The starting design is an antibody Fv that sits against a loop and the neighbouring helices of its target, an SCP domain-containing protein from Actinomycetota. All structures and binding outcomes here come from computation, not from experiments.

Target: MYCGVNVLRGAFRLASVRGNGPLNRSSLLKVNAVRRCGFSHTPCGMSFMATFRRAGYLPARALGENLAWGQAELGSPLQTLAAWLESPPHRANLLSGRWRDLGIAVQQGRIFGHDDVSLWVMEFGRR

Starting design: VH: DVQLQESGPGLVKPSQSLSLTCSVTGYSITSAAYWNWIRQFPGNKLEWMGYIDGDGDTFYNPSLKNRVSITRDTSKNQFFLKLNSVTAEDTARYYCTRDYSHSSYWGQGTLVTVSA VL: DIVMTQSQKFMSTSVGDRVSITCKASQNIGEYLAWYQQKPGQSPKLLIYSASNRYTGVPDRFTGSGSGTDFTLTINNMKSEDLADYFCQQPFSDTFTFGAGTKLELK

Predicted complex (target, then binder):
């Protein structure tokens, strides 16, 4: 997934984003909460910012987040990136010059009542 | 159906502590959700005070963090508010709430008056 | 803290009217805004989440719109049971904050 994002950004002449430990931890906290509580940027009643705070990423100048899930091949890294590119708000996050940092997490298994699901959280930030 | 009921003393003297109980039925407080205390002042202003989540982790409104604590008793399916060093400005209707993804359930609220 | 401003404390209206209640955030909160209705003697009830999504059981005459800093709750074909206080609330930051409320009254 990291390589795919930076290949994509390079094709649009954007700076690469760096893998960021706190944002990876925030993405992991978010994907776990989304799996437990449903497909939402504020799962389980939390604020949007809550996982960023718990992970130690805050304070930040800017934050963004893309969520997706899909069964089988539709949940693959390439298909997930393709789906986000087709969605204007998700594409805007992928191709924004605002970010310096990237976090990624995925959960696989029986999710939302469906078998063979990949659930993705991608978080963007600038401190 | 989840139901929340606040209980506790309706009158508290200045400088003392306010203690309230939220009794929850229809849903376990250890399940994934935010369990909040929110108060409503005379004149209708709402203030979020803090939460305890399903794992027992807490977070408090920074304006209140030195005075507020939220705890729970999972065997009774209850969570509690303690507010220390109260003044007349703490007179309000106190609600306990459950927030989940895209839903919010509120108790009926209990009036607490701080008066000498 | 993110300040939520409802510039109209009171709004006078009539049954059948279209009513718009505004809320302004002190910073960009994306679409992370909720609207609550509170009738006299009742606790607040969720109407709208994520700026524009109606909560379960909310009539379709209630619509939410806006993003970023400027948000609107619109009631089409206002009914007498819609007379209440209306609050916006942001779940964007860790400290949840509410607007001061708008009271909807009959002319």
């Amino acid at each position: 997934m990291y390589c795919g994002v930076n290949v994509l950004r390079g094709a649009f002449r954007l700076a690469s984003v760096r893998g960021n430990g706190p944002l990876n931890r925030s993405s992991l906290l978010k994907v776990n909460a989304v799996r437990r509580c449903g497909f939402s940027h504020t799962p389980c009643g939390m604020s949007f910012m809550a996982t960023f705070r718990r992970a130690g990423y805050l304070p930040a100048r800017a934050l963004g987040e893309n969520l997706a899930w899909g069964q089988a091949e539709l949940g693959s890294p390439l298909q997930t990136l393709a789906a986000w590119l087709e969605s204007p708000p998700h594409r805007a996050n992928l191709l924004s010059g605002r970010w310096r940092d990237l976090g990624i997490a995925v959960q696989q298994g029986r999710i939302f009542g469906h078998d063979d699901v990949s659930l993705w959280v991608m978080e963007f930030g600038r401190r | 159906d989840v139901q929340l009921q606040e209980s506790g003393p309706g009158l508290v003297k200045p400088s003392q502590s306010l203690s309230l109980t939220c009794s929850v039925t229809g849903y376990s407080i250890t399940s994934a959700a935010y369990w909040n205390w929110i108060r409503q002042f005379p004149g209708n202003k709402l203030e979020w005070m803090g939460y305890i989540d399903g794992d027992g982790d807490t977070f408090y409104n920074p304006s209140l963090k030195n005075r507020v604590s939220i705890t729970r008793d999972t065997s009774k399916n209850q969570f509690f508010l303690k507010l220390n060093s109260v003044t007349a400005e703490d007179t309000a209707r106190y609600y306990c709430t459950r927030d989940y993804s895209h839903s919010s359930y509120w108790g009926q609220g209990t009036l607490v008056t701080v008066s000498a | 803290d993110i300040v939520m401003t409802q510039s109209q404390k009171f709004m006078s209206t009539s049954v059948g009217d279209r009513v718009s209640i505004t809320c302004k955030a002190s910073q960009n909160i994306g679409e992370y805004l909720a609207w609550y209705q509170q009738k006299p003697g009742q606790s607040p009830k969720l109407l709208i989440y994520s700026a524009s999504n109606r909560y379960t059981g909310v009539p379709d005459r209630f619509t939410g719109s806006g993003s970023g800093t400027d948000f609107t709750l619109t009631i089409n074909n206002m009914k007498s049971e819609d007379l209440a206080d209306y609050f916006c609330q942001q779940p964007f930051s860790d400290t949840f904050t509410f607007g001061a409320g708008t009271k909807l009254e009959l002319k």

Residues are numbered sequentially along each chain, not by an antibody scheme. Heavy Y100, S101 and H102 meet target C37, S40 and C44, while heavy Y51, D53 and D55 reach the target's arginines R36, R53 and R54. Light Y32 lies against target H41, T42 and F48. Light P91 and F92 hydrogen-bond backbone to backbone with the target's F48–M49 stretch, and light D94 engages target S47 and R53.

Each trial mutates the template, meaning the best design so far, and is compared with it.

## Trial 1: light 32

What happens when light Y32F removes a hydroxyl? The variant is predicted to bind better and becomes the template. Phenylalanine keeps the packing against target H41, T42 and F48. The hydroxyl had no hydrogen bond to the target, so removing it may spare the cost of burying a polar group.

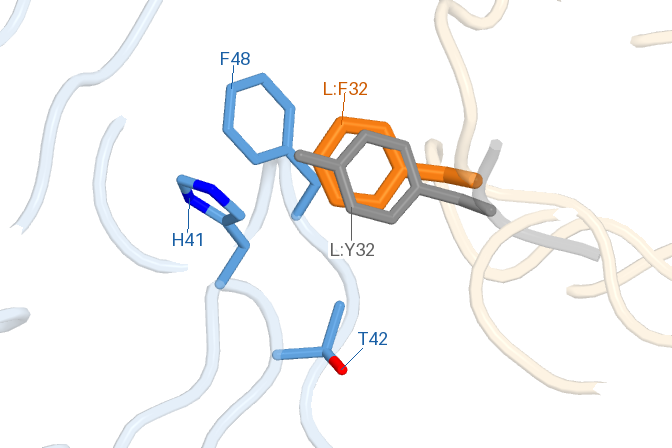
Light Y32F beside target H41, T42 and F48, with the old side chain gray, the new one orange and the target's residues blue. Only one of the repeated predictions is pictured each time, with dashes for its possible hydrogen bonds; some don't hold up in repeat predictions, and the text doesn't count them.

## Trial 2: light 93 and 94

How do the bulkier side chains of light S93I and D94W fare? The pair is a far poorer predicted binder and is dropped. S93 only grazed the target, but D94 hydrogen-bonded to target S47 and formed a salt bridge with R53. Tryptophan cannot supply that charge, a plausible cause, though the variant has no reliable pose to inspect.

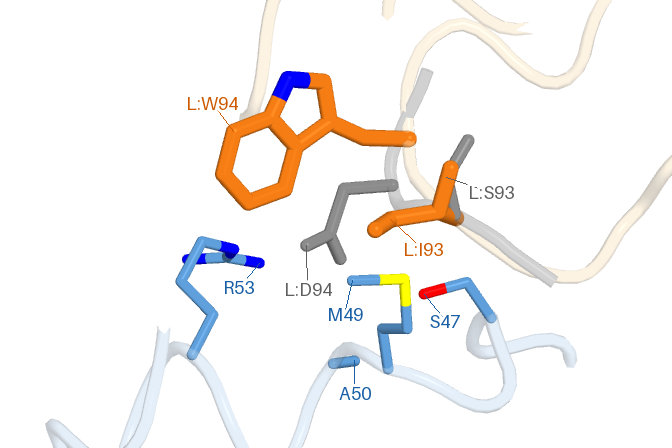
Light S93I and D94W, overlaid on the template's pose, near target S47, M49, A50 and R53.

## Trial 3: light 91 and 92

What do the tyrosines of light P91Y and F92Y bring? This design is a better predicted binder, and both mutations carry forward. The backbone bonds to target F48 and M49 persist, and Y91 adds packing on T42. That may outweigh the hydrogen bonds lost from heavy Y34 to target C44 and heavy H102 to target S40, but neither mutation is tested alone.

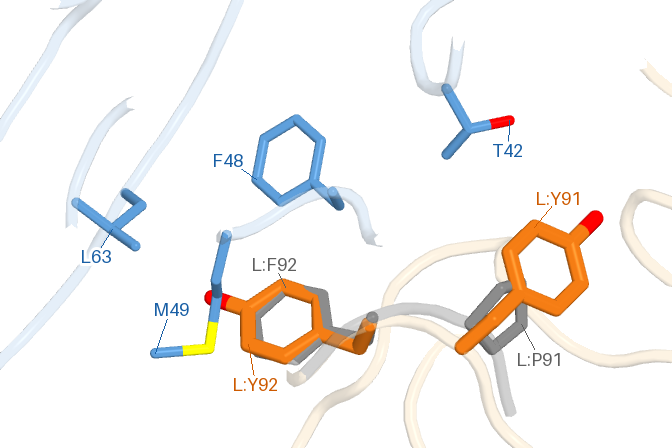
Light P91Y and F92Y with target T42, F48, M49 and L63.

## Trial 4: heavy 34, 59 and 99

What follows from heavy Y34V, F59Y and D99N together? The combination is predicted to bind better and becomes the template. V34 keeps only the tyrosine's contact with target G45, and heavy D53 loses its salt bridge to target R54. Y59 still rests on target R53, while N99 settles against G45, which aspartate only brushed. A neutral amide may suit that uncharged loop, but the credit cannot be divided.

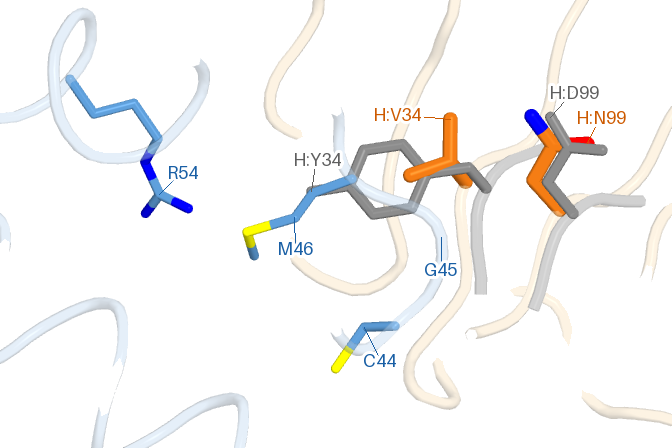
Heavy Y34V and D99N near target C44, G45, M46 and R54.

## Trial 5: heavy 59, light 91 and 92

What if heavy Y59F, light Y91P and light Y92F restore the starting residues? The variant is predicted to bind worse, so the tyrosines stay. Both phenylalanines keep their contacts, and heavy H102 regains its bond to target S40. Proline, however, gives up the packing on target T42, the most visible candidate for the decline.

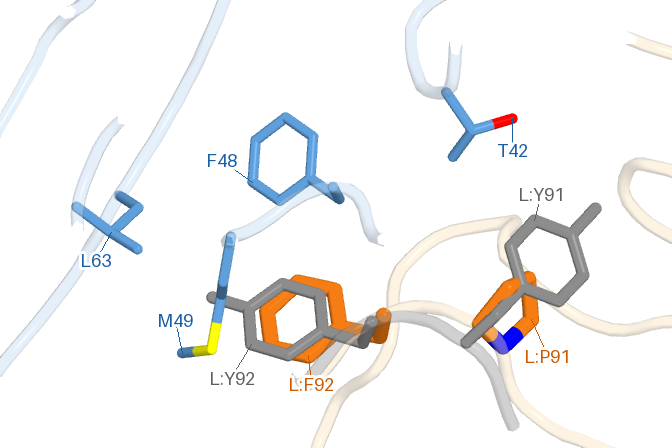
Light Y91P and Y92F beside target T42, F48, M49 and L63.

## Trial 6: light 32

What does light F32L, swapping a ring for a branched chain, do? Predicted binding is about the same, and the template keeps F32. Leucine covers target T42 and F48 but misses H41, while heavy D53 and D57 gain salt bridges to target R54 and R53. A sizeable nonpolar side chain seems sufficient here.

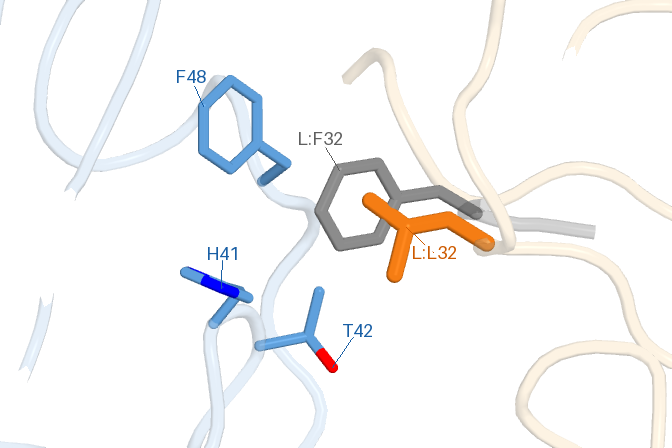
Light F32L next to target H41, T42 and F48.

## Trial 7: light 92 and 94

How does the interface respond to light Y92V with D94R? The design is predicted to bind far worse and is set aside. No trustworthy pose emerges. Arginine would put a positive charge where aspartate paired with target R53, so repulsion is plausible, though losing the Y92 ring from target F48 and M49 could contribute.

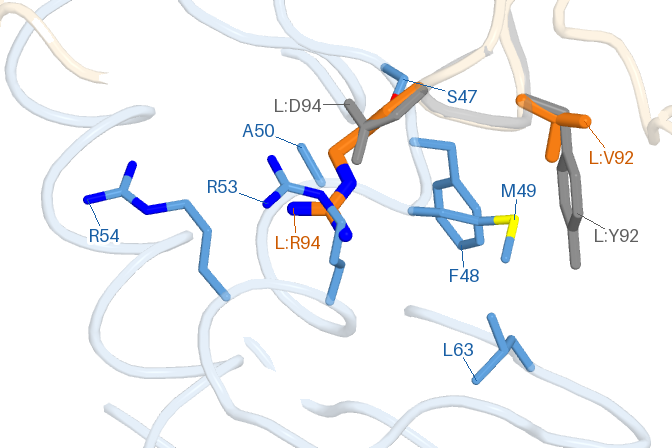
Light Y92V and D94R, overlaid on the template's pose, among target S47, F48, M49, A50, R53, R54 and L63.

## Trial 8: light 94

What about light D94S alone, a small polar replacement? It makes a far poorer predicted binder, so D94 stays. Again the pose is uncertain, but this time a single mutation is responsible. Serine adds neither bulk nor positive charge, which suggests that losing the carboxylate serving target S47 and R53 is itself the problem.

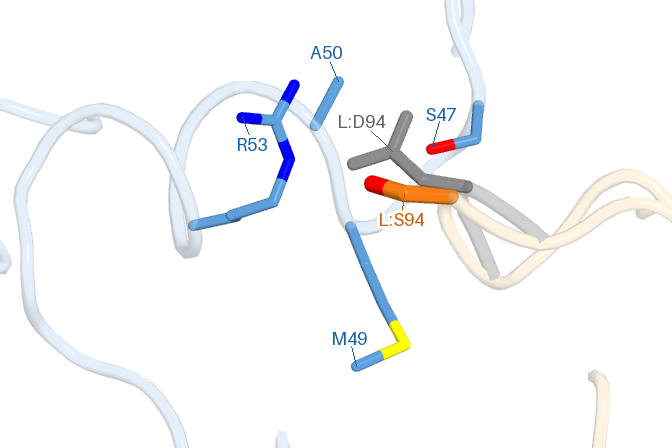
Light D94S, overlaid on the template's pose, near target S47, M49, A50 and R53.

## Trial 9: light 92

How does the charged lysine of light Y92K fare? It is predicted to bind about as well, and the template is unchanged. The backbone bonds and packing with target F48 and M49 survive, and heavy D53 and D57 gain salt bridges as in trial 6. Lysine's long hydrocarbon stem can apparently stand in for the ring.

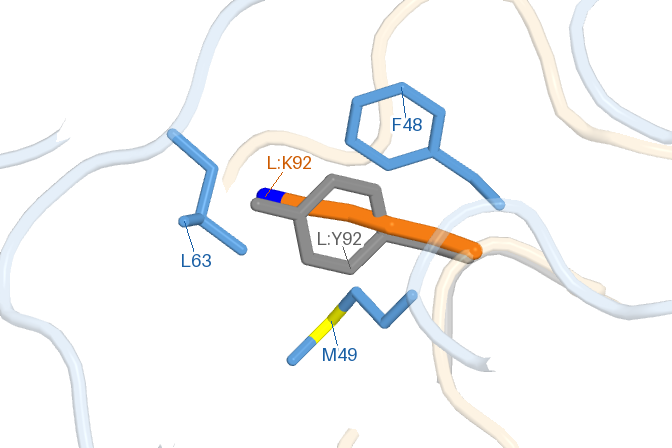
Light Y92K with target F48, M49 and L63.

## Trial 10: heavy 34 and 102, light 92

What comes of heavy V34L, heavy H102D and light Y92F? Predicted binding is essentially unchanged, and none is kept. L34 reaches target M46 as well as G45, D102 loses histidine's faint touch on S40, and F92 preserves the tyrosine's contacts. Heavy Y100 gains a bond to the target C37 backbone. These shifts may be minor or may cancel.

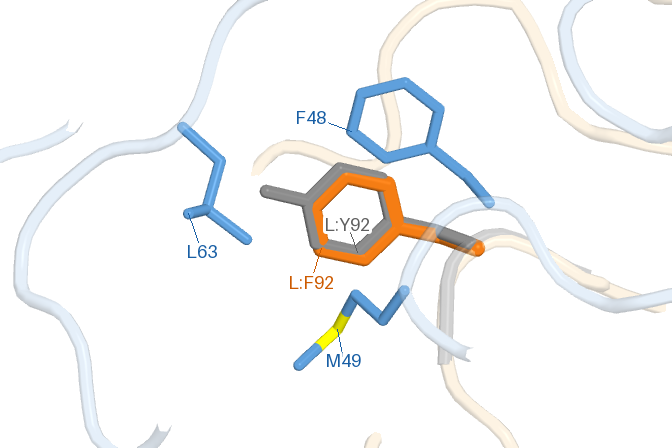
Light Y92F against target F48, M49 and L63.

## Trial 11: heavy 101, light 32 and 94

Where do heavy S101K, light F32V and light D94Y lead? The result is predicted to bind far worse and is discarded. K101 touches target C37 but loses serine's bonds to the C37 and C44 backbone. V32 hardly reaches target T42. Y94 lies against target M49, R53 and L58 without the salt bridge. Trial 8 makes that last loss a suspect, though all three mutations may hurt.

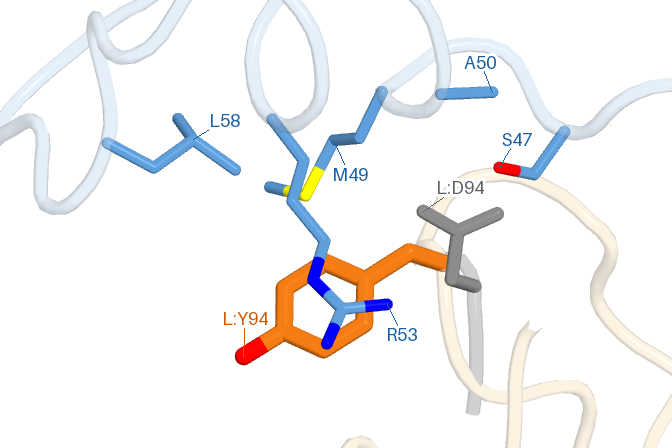
Light D94Y among target S47, M49, A50, R53 and L58.

## Trial 12: heavy 102, light 32 and 92

What is the effect of heavy H102W, light F32N and light Y92W? This is a poorer predicted binder, and the template stands. W102 spreads over target G38, F39 and S40, and W92 extends to L63. Yet the small, polar N32 only skims target T42 and F48, and that lost packing may outweigh the tryptophans' extra reach.

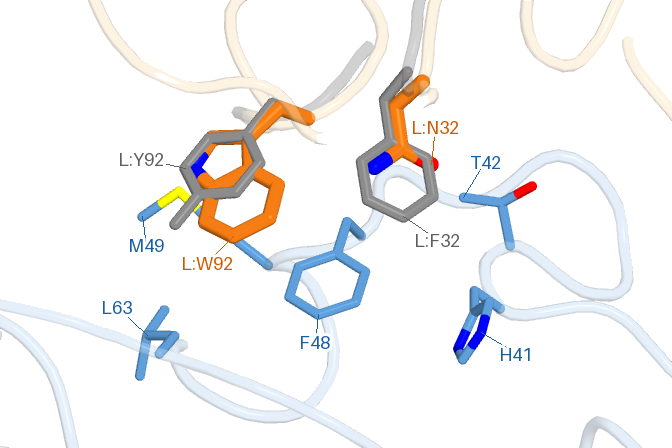
Light F32N and Y92W near target H41, T42, F48, M49 and L63.

## Trial 13: heavy 34 and 57, light 91

How do heavy V34N, heavy D57T and light Y91F combine? The variant is predicted to bind far worse and is dropped. N34 adds a bond to the target G45 backbone, T57 loses a marginal contact with R54, and F91 keeps the tyrosine's contacts. Elsewhere, heavy Y51, N99 and Y100 lose contacts with target R53, G45 and C44, respectively. The heavy chain may be unsettled, but no single cause is clear.

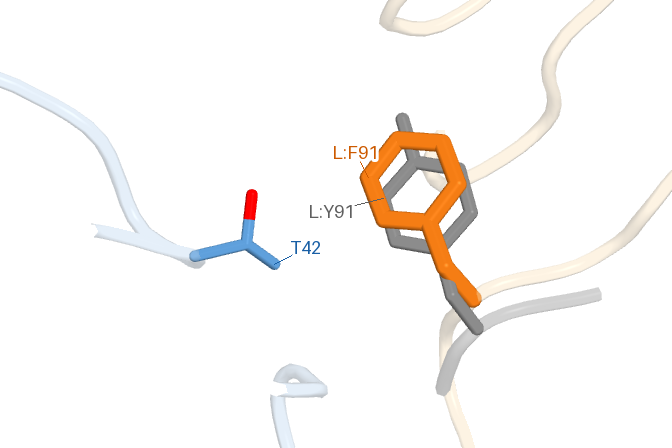
Light Y91F beside target T42.

## Trial 14: light 32 and 96

What happens when light F32L is paired with F96D? The pair is a far poorer predicted binder and is not kept. L32 behaves as in trial 6, where it made little difference, pointing to F96D. Aspartate abandons the ring's packing on target S47 and may leave an unpaired charge in the interface. Heavy N99 also slips off target G45.

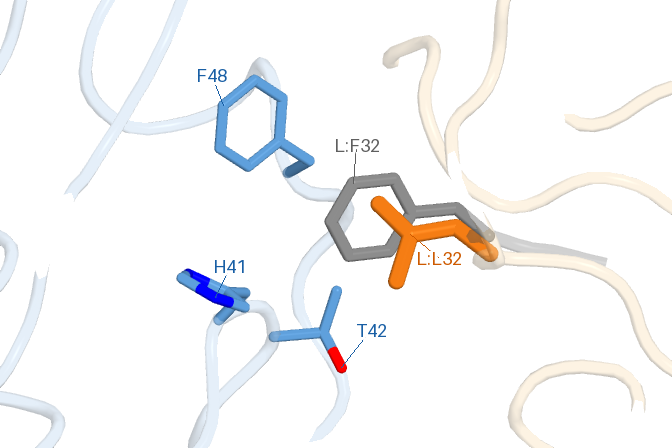
Light F32L with target H41, T42 and F48.

## Trial 15: heavy 33 and 53

What do the glycines of heavy A33G and D53G change? The design is predicted to bind worse, and the template holds. G33 grazes target C44 as alanine did, and G53 loses a faint contact with R54, while heavy D55 and D57 gain salt bridges. These contacts do not explain the decline, though glycine may loosen the loops.

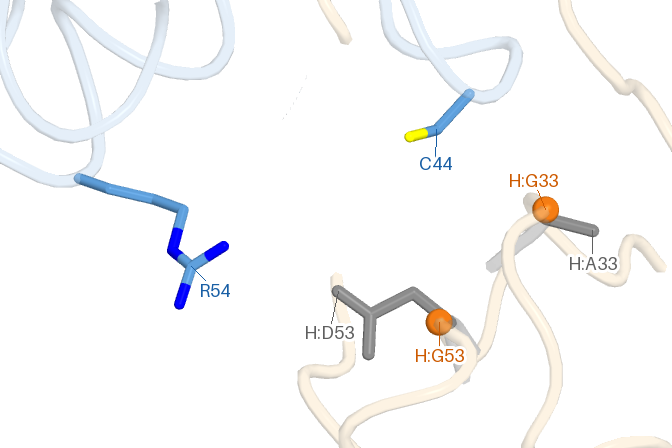
Heavy A33G and D53G near target C44 and R54.

## Trial 16: heavy 101

What does the added methyl of heavy S101T do? The variant is predicted to bind better and becomes the template. Threonine keeps serine's bonds to the backbone of target C37 and C44, and heavy H102 regains its bond to target S40. The branched side chain may steady the loop.

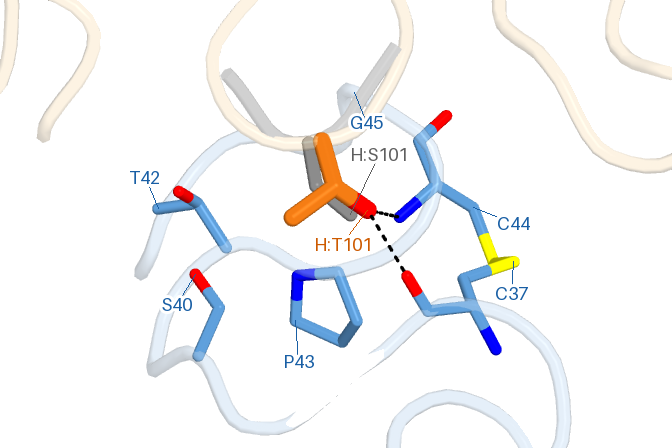
Heavy S101T among target C37, S40, T42, P43, C44 and G45.

## What the target favors

The best design comes from trial 16 and carries heavy Y34V, F59Y, D99N and S101T with light Y32F, P91Y and F92Y. It is predicted to bind far better than the start, with a confidently modelled interface.

Final design: VH: DVQLQESGPGLVKPSQSLSLTCSVTGYSITSAAVWNWIRQFPGNKLEWMGYIDGDGDTYYNPSLKNRVSITRDTSKNQFFLKLNSVTAEDTARYYCTRNYTHSSYWGQGTLVTVSA VL: DIVMTQSQKFMSTSVGDRVSITCKASQNIGEFLAWYQQKPGQSPKLLIYSASNRYTGVPDRFTGSGSGTDFTLTINNMKSEDLADYFCQQYYSDTFTFGAGTKLELK

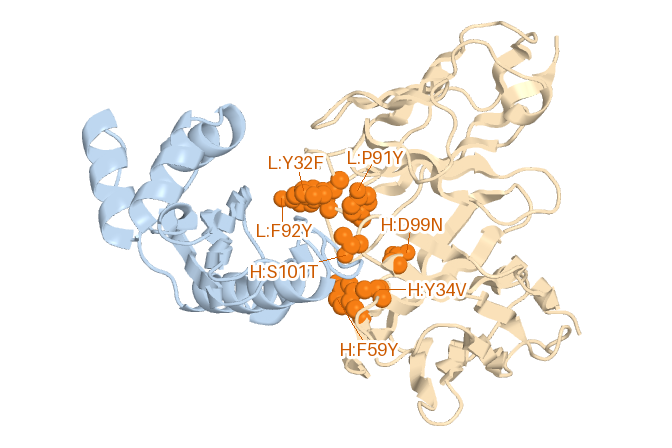
The final complex, with the target pale blue, the binder pale orange and side chains that differ from the start as orange spheres.

Above all, the predictions favor aspartate at light 94, facing target S47 and R53. They also favor a sizeable nonpolar residue at light 32 against target T42 and F48, phenylalanine at light 96 against S47, and threonine at heavy 101 bonding to the C37 and C44 backbone. Tyrosine at light 91 and the heavy V34, Y59 and N99 set are supported only in combination. Light 92 accepts varied side chains while its backbone pairs with target F48 and M49.

The predictions argue against replacing light D94 and, less directly, against charging light 96, shrinking light 32 below leucine, or putting glycines at heavy 33 and 53 together. Extra salt bridges or bulk do not by themselves ensure better predicted binding.